A leucine on a loop of the SRPBCC domain-containing protein from Haloarchaeobius sits amid the site we are examining, a hydrophobic surface bordered by arginines. This protein is our target, and its partner is a helical minibinder of 83 residues. The structures and effects described here are a model's predictions, plausible but never measured.

Target: MNEVEAAIEIDAPVDVVWTVLTDFEQYSEWNPYITAASGAATEGSRVEIRLTAQGGRTIRLAPQLDTVIENEVLEWSAQYLAPRLFHERHTIELEPSDDAETRVVQRVSFTGISADQMFSEASIRDGIEAMNQALKERTESLVVL

Starting binder: MSKKELVDKLLSLAEKGDASKFKEAVDLAPKLVKEVYGDEMNESSFDNADYIFDYFKNSDDKDKVFKTLTKIAKEAKRVVEAE

That leucine is target L81, met by binder M41, S45, I52 and F53. Every mutation is in the binder, and each candidate is built on and compared with the reference, the best design so far.

Should we prioritize T68->R with I72->V, both in helix 4?

Result: No, predicted binding falls. R68 hydrogen-bonds to target Q117 but gives up threonine's contact with target S114, while the shorter V72 no longer reaches target I113. Either loss of packing could be responsible.

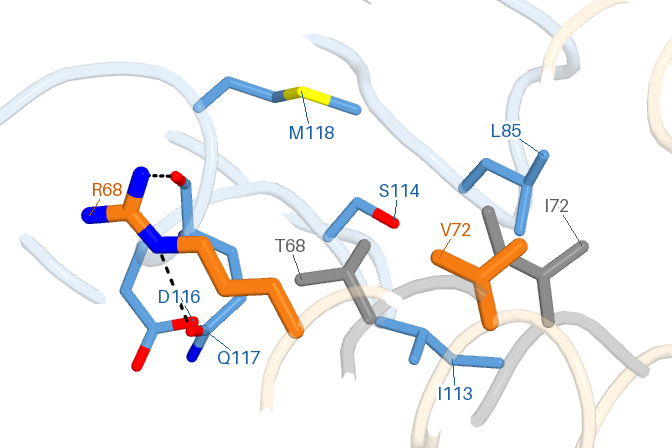
T68->R and I72->V near target I113, S114 and Q117, with old side chains gray, new ones orange and target residues blue. Throughout, dashed lines are the polar contacts of just the one model drawn; the description keeps to bonds found in a majority of the models.

Would dropping S44->P with Y51->F, in helix 3, mean missing a better binder?

Result: Yes, the pair is predicted to bind better, and it joins the reference. Serine only grazes target R60, L61 and A62, whereas proline rests against them and may also steady the start of the helix. F51 keeps tyrosine's contacts with target R57 and I59. The new packing suggests proline helps, but neither mutation is tested alone.

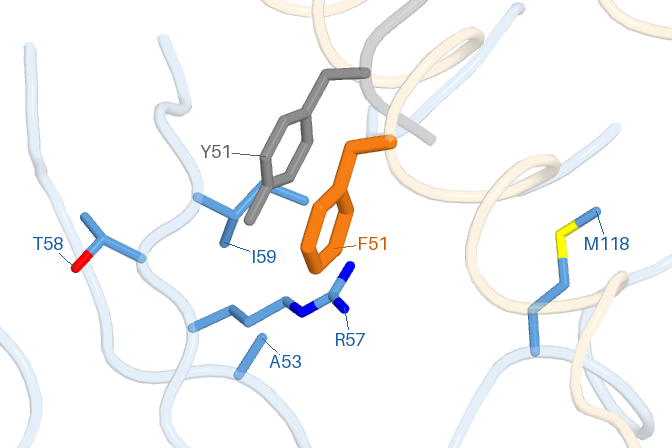
Y51->F beside target R57 and I59.

Does E40->K, in helix 2, strengthen or weaken the complex?

Result: It greatly weakens the modelled complex. Glutamate forms a salt bridge with target R84 and a backbone hydrogen bond with target Q79. Lysine finds no lasting partner, plausibly because the arginine repels it, and neighbouring packing on that target loop loosens.

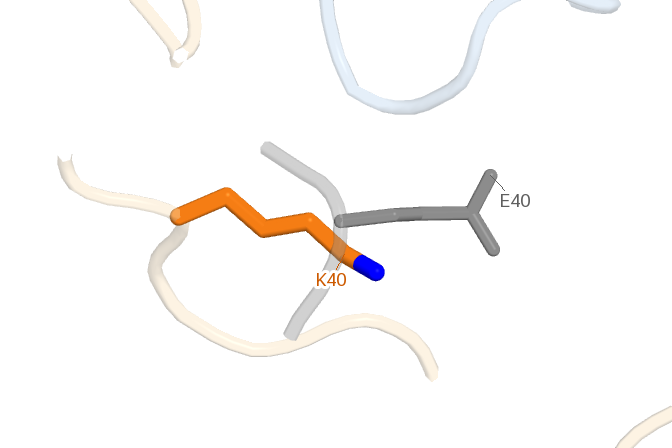
E40->K, with the old binder laid onto the new pose.

Is the binder worse than the reference after E40->M and F51->Y?

Result: Yes, far worse in prediction, with no reliable placement on the target. Methionine cannot replace the salt bridge to target R84. Since tyrosine already fits against target R57 and I59 in the starting design, the missing charge is the likelier cause.

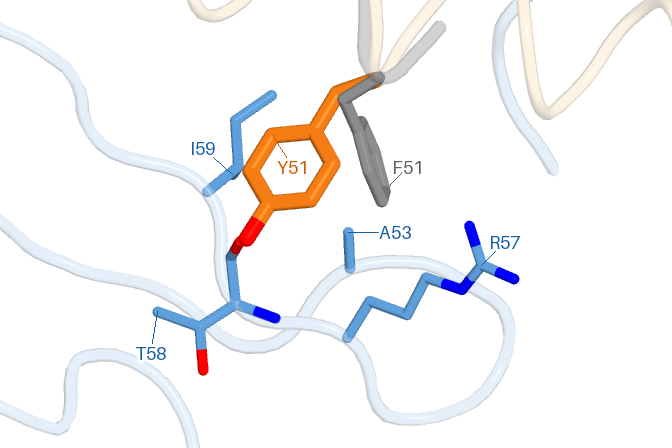
F51->Y near target R57 and I59, with the variant laid onto the earlier pose.

If we make N42->D, in the loop before helix 3, and V65->R, in helix 4, do we lose affinity?

Result: No, predicted affinity rises, and both are carried forward. D42 retains asparagine's contacts with target Q79 and adds a salt bridge to target R46, although binder E40 loses its backbone bond. R65, like valine, only brushes target Q117, so the new charge pair is the likelier explanation.

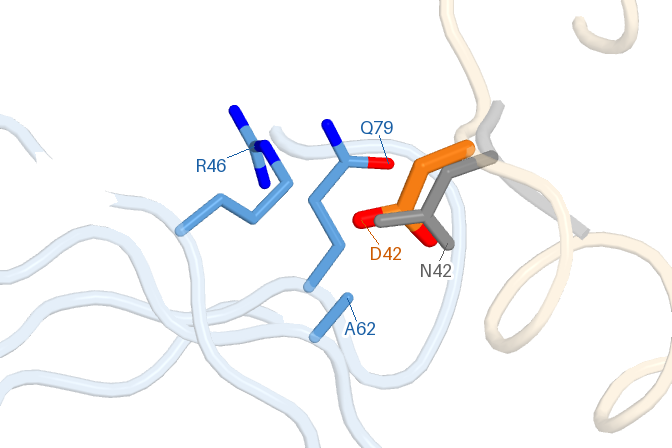
N42->D beside target R46 and Q79.

Does V33->Q, in helix 2, with D42->H deserve priority?

Result: No, computed binding falls sharply, and the model cannot settle on a complex. Glutamine puts a polar group where valine meets target L85, and histidine removes the charge facing target R46. Both could hurt.

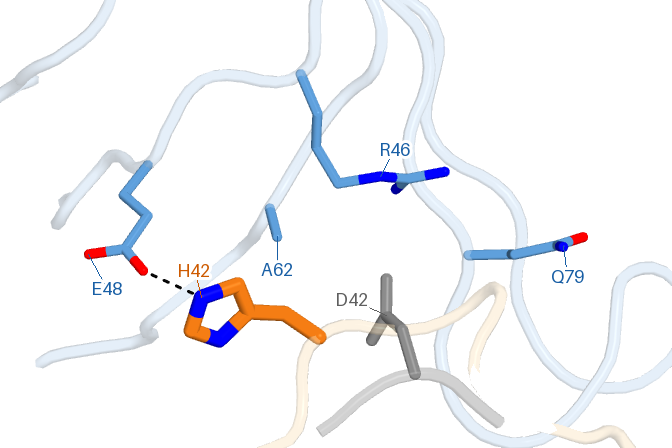
D42->H near target R46, E48 and Q79.

Suppose we leave Y37->D with E75->D off the panel. Do we miss a better binder?

Result: No, predicted binding declines steeply, leaving no trustworthy pose. In the reference, the helix 2 tyrosine covers target A82, R84 and L85, and the helix 4 glutamate pairs with that same arginine. Short aspartates probably supply neither the ring's surface nor glutamate's reach.

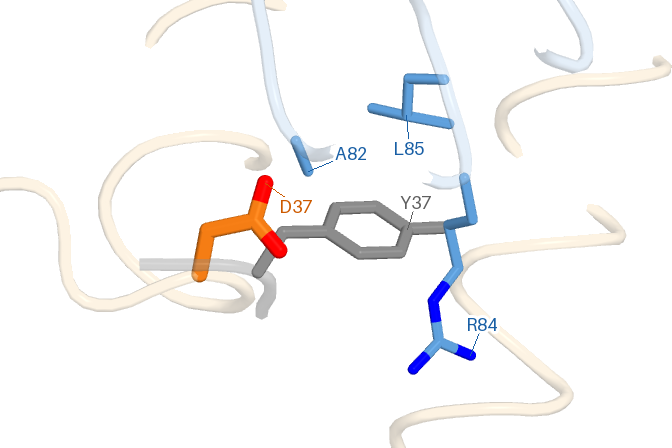
Y37->D near target A82, R84 and L85, with the variant laid onto the earlier pose.

Do D42->S and S45->Q tighten or loosen the complex?

Result: They loosen it greatly in the model. Q45, in helix 3, adds hydrogen bonds to the backbone of target Q79 and L81, but S42 loses its hold, and the salt bridges to target R46 and R84 vanish. The extra hydrogen bonds apparently cannot compensate.

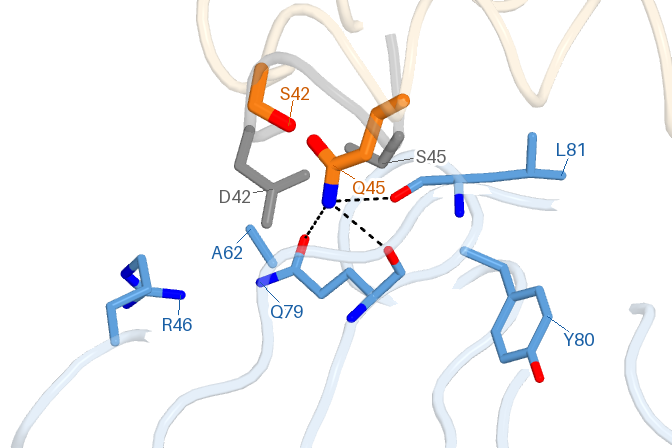
S45->Q and D42->S near target R46, Q79 and L81.

Do S45->W and K71->W leave us with a poorer binder than the reference?

Result: Yes, a much poorer one is predicted, and its position is uncertain. The small serine fits against target Q79 and L81, where tryptophan may lack room. Replacing the helix 4 lysine that lies on target I113 could also contribute.

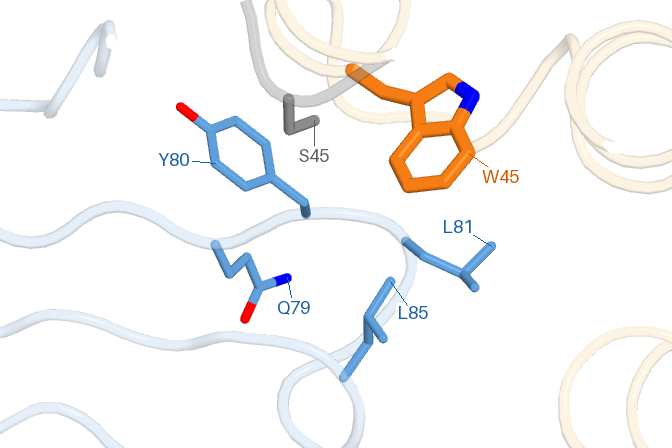
S45->W near target Q79, Y80 and L81.

Does E43->D, in helix 3, cost us affinity?

Result: Yes, predicted affinity drops a long way. The salt bridge to target R60 disappears, and aspartate merely skims target A62 and Q79. Binder Y37 also slips off target R84. The charge is unchanged, so one methylene of reach seems to matter.

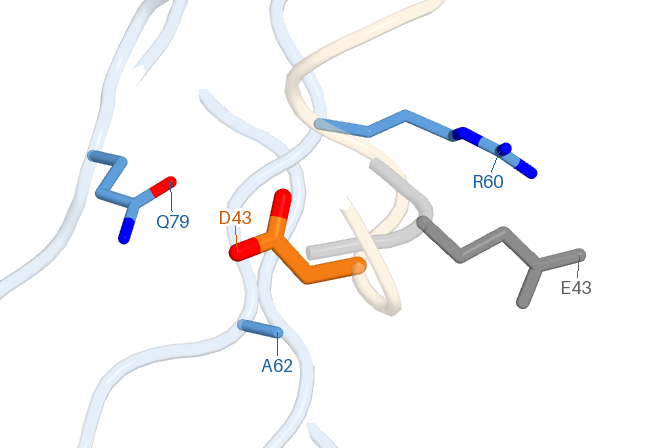
E43->D near target R60, A62 and Q79.

Should D42->S with A49->V go to the front of our queue?

Result: No, expected binding is far lower. Valine in helix 3 packs more fully against target L81, but serine, while keeping the backbone bond to target Q79, forfeits the bridge to target R46. That loss plausibly outweighs the added packing.

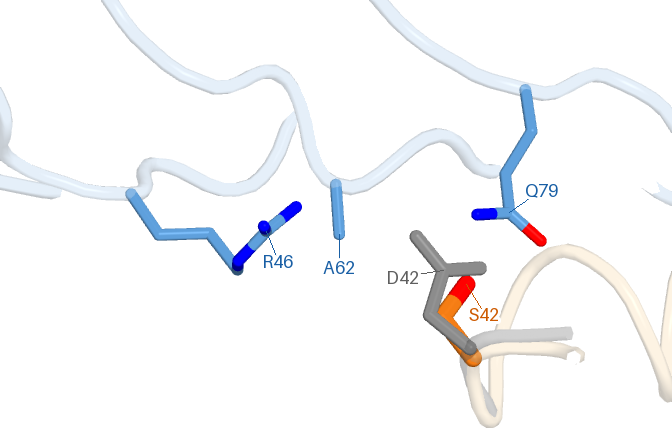
D42->S beside target R46 and Q79.

Would we overlook a better binder by skipping S45->F?

Result: No, modelled binding is far weaker, with no dependable pose. This mutation isolates position 45. Phenylalanine cannot make serine's hydrogen bond to target Q79, and its ring probably crowds the target around L81.

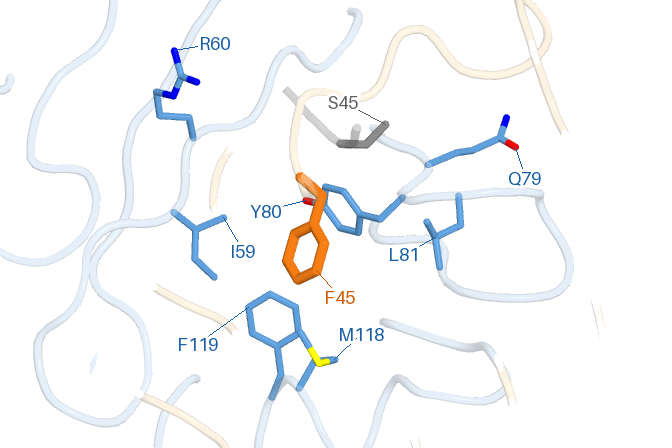
S45->F near target Q79, Y80 and L81.

Is the complex stronger or weaker with Y37->F?

Result: Stronger, by prediction, and F37 enters the reference. The ring still covers target A82, R84 and L85, so the hydroxyl appears dispensable. Elsewhere, binder Y55 gains packing on target M118, and binder R65 on target Q117. The local contacts alone do not explain the gain.

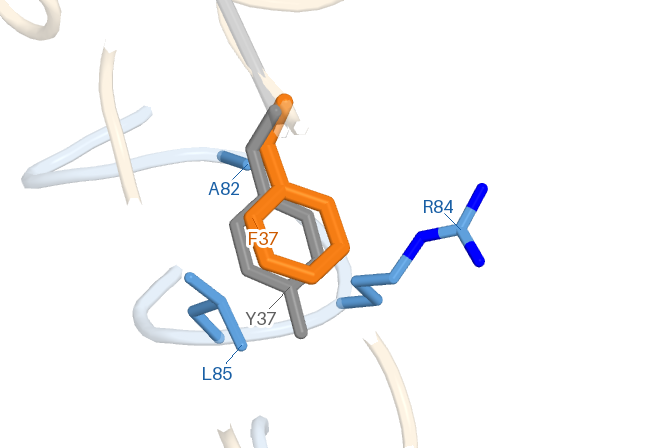
Y37->F against target A82, R84 and L85.

Does the candidate with Y55->M, in helix 3, and K64->T, in helix 4, bind worse than the reference?

Result: Yes, it is predicted to bind worse. Tyrosine bonds to the backbone of target Q54 and lies against target Q54, M118 and F119, while methionine keeps only the last. Closer contact between T64 and target Q117 seems insufficient to offset this.

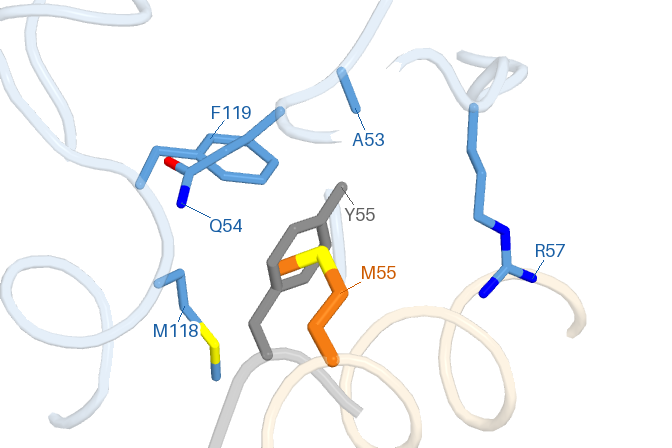
Y55->M near target Q54, M118 and F119.

If we make F56->R, in helix 3, do we give up affinity?

Result: Yes, a great deal in the model, which finds no convincing complex. Phenylalanine rests on target Q117 and M118, and a charged side chain is probably costly to bury there.

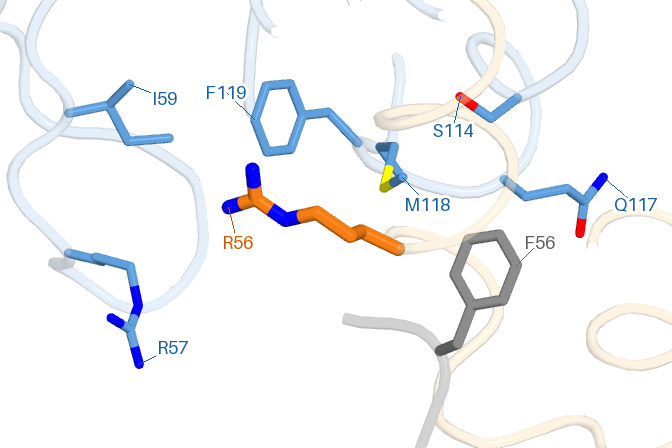
F56->R near target Q117 and M118, with the variant laid onto the earlier pose.

Should we favor M41->F with E43->P when choosing what to make?

Result: No, predicted binding falls heavily. In the binder's loop, F41 preserves methionine's contacts with target L81 and A82, but proline abandons the bridge to target R60. This echoes the aspartate at position 43, though the bulkier F41 may share the blame.

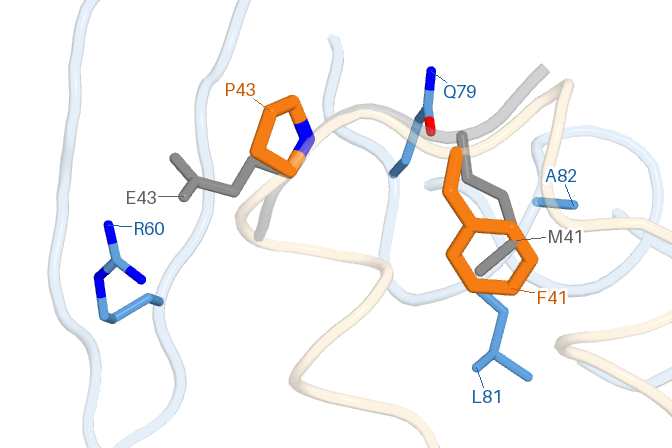
M41->F and E43->P near target R60, L81 and A82.

If we set aside A19->E, in helix 2, with D42->N, do we pass over a better binder?

Result: No, computed binding declines. Neither residue at position 19 engages the target. Asparagine holds on to target Q79 but loses the bridge to target R46, and binder Y55 sheds contacts too. The charge at position 42 again appears useful.

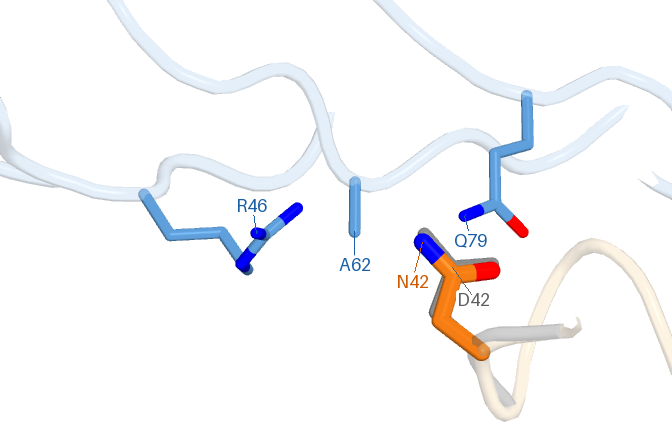
D42->N beside target R46 and Q79.

The best design therefore carries Y37->F, N42->D, S44->P, Y51->F and V65->R, and is predicted to bind far better than the start.

Final binder: MSKKELVDKLLSLAEKGDASKFKEAVDLAPKLVKEVFGDEMDEPSFDNADFIFDYFKNSDDKDKRFKTLTKIAKEAKRVVEAE

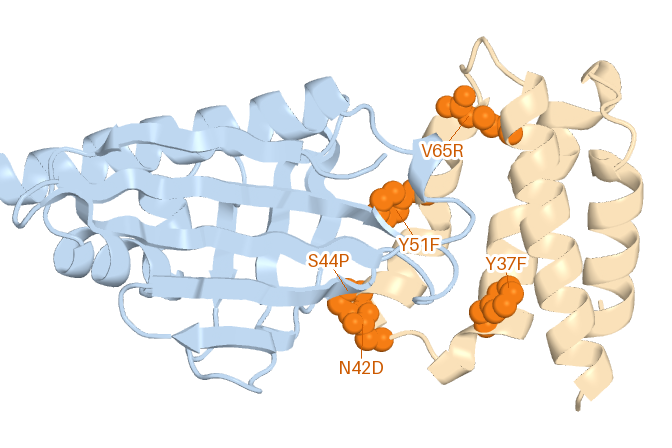
The final complex, with the target pale blue, the binder pale orange and side chains that differ from the start as orange spheres.

What does this target want from a binder? The predictions favor acidic side chains that reach its arginines: binder E40 and E75 for target R84, binder D42 for target R46, and binder E43 for target R60. They favor hydrophobic cover alongside, with binder V33 and F37 on target L85, binder F51 on target I59, and binder Y55 and F56 around target M118. Early in helix 3, they favor compact residues, proline at 44 and serine at 45.

By the same predictions, avoid removing, reversing or shortening those acids, putting bulk at binder position 45, or trading the interface's aromatic rings for charges.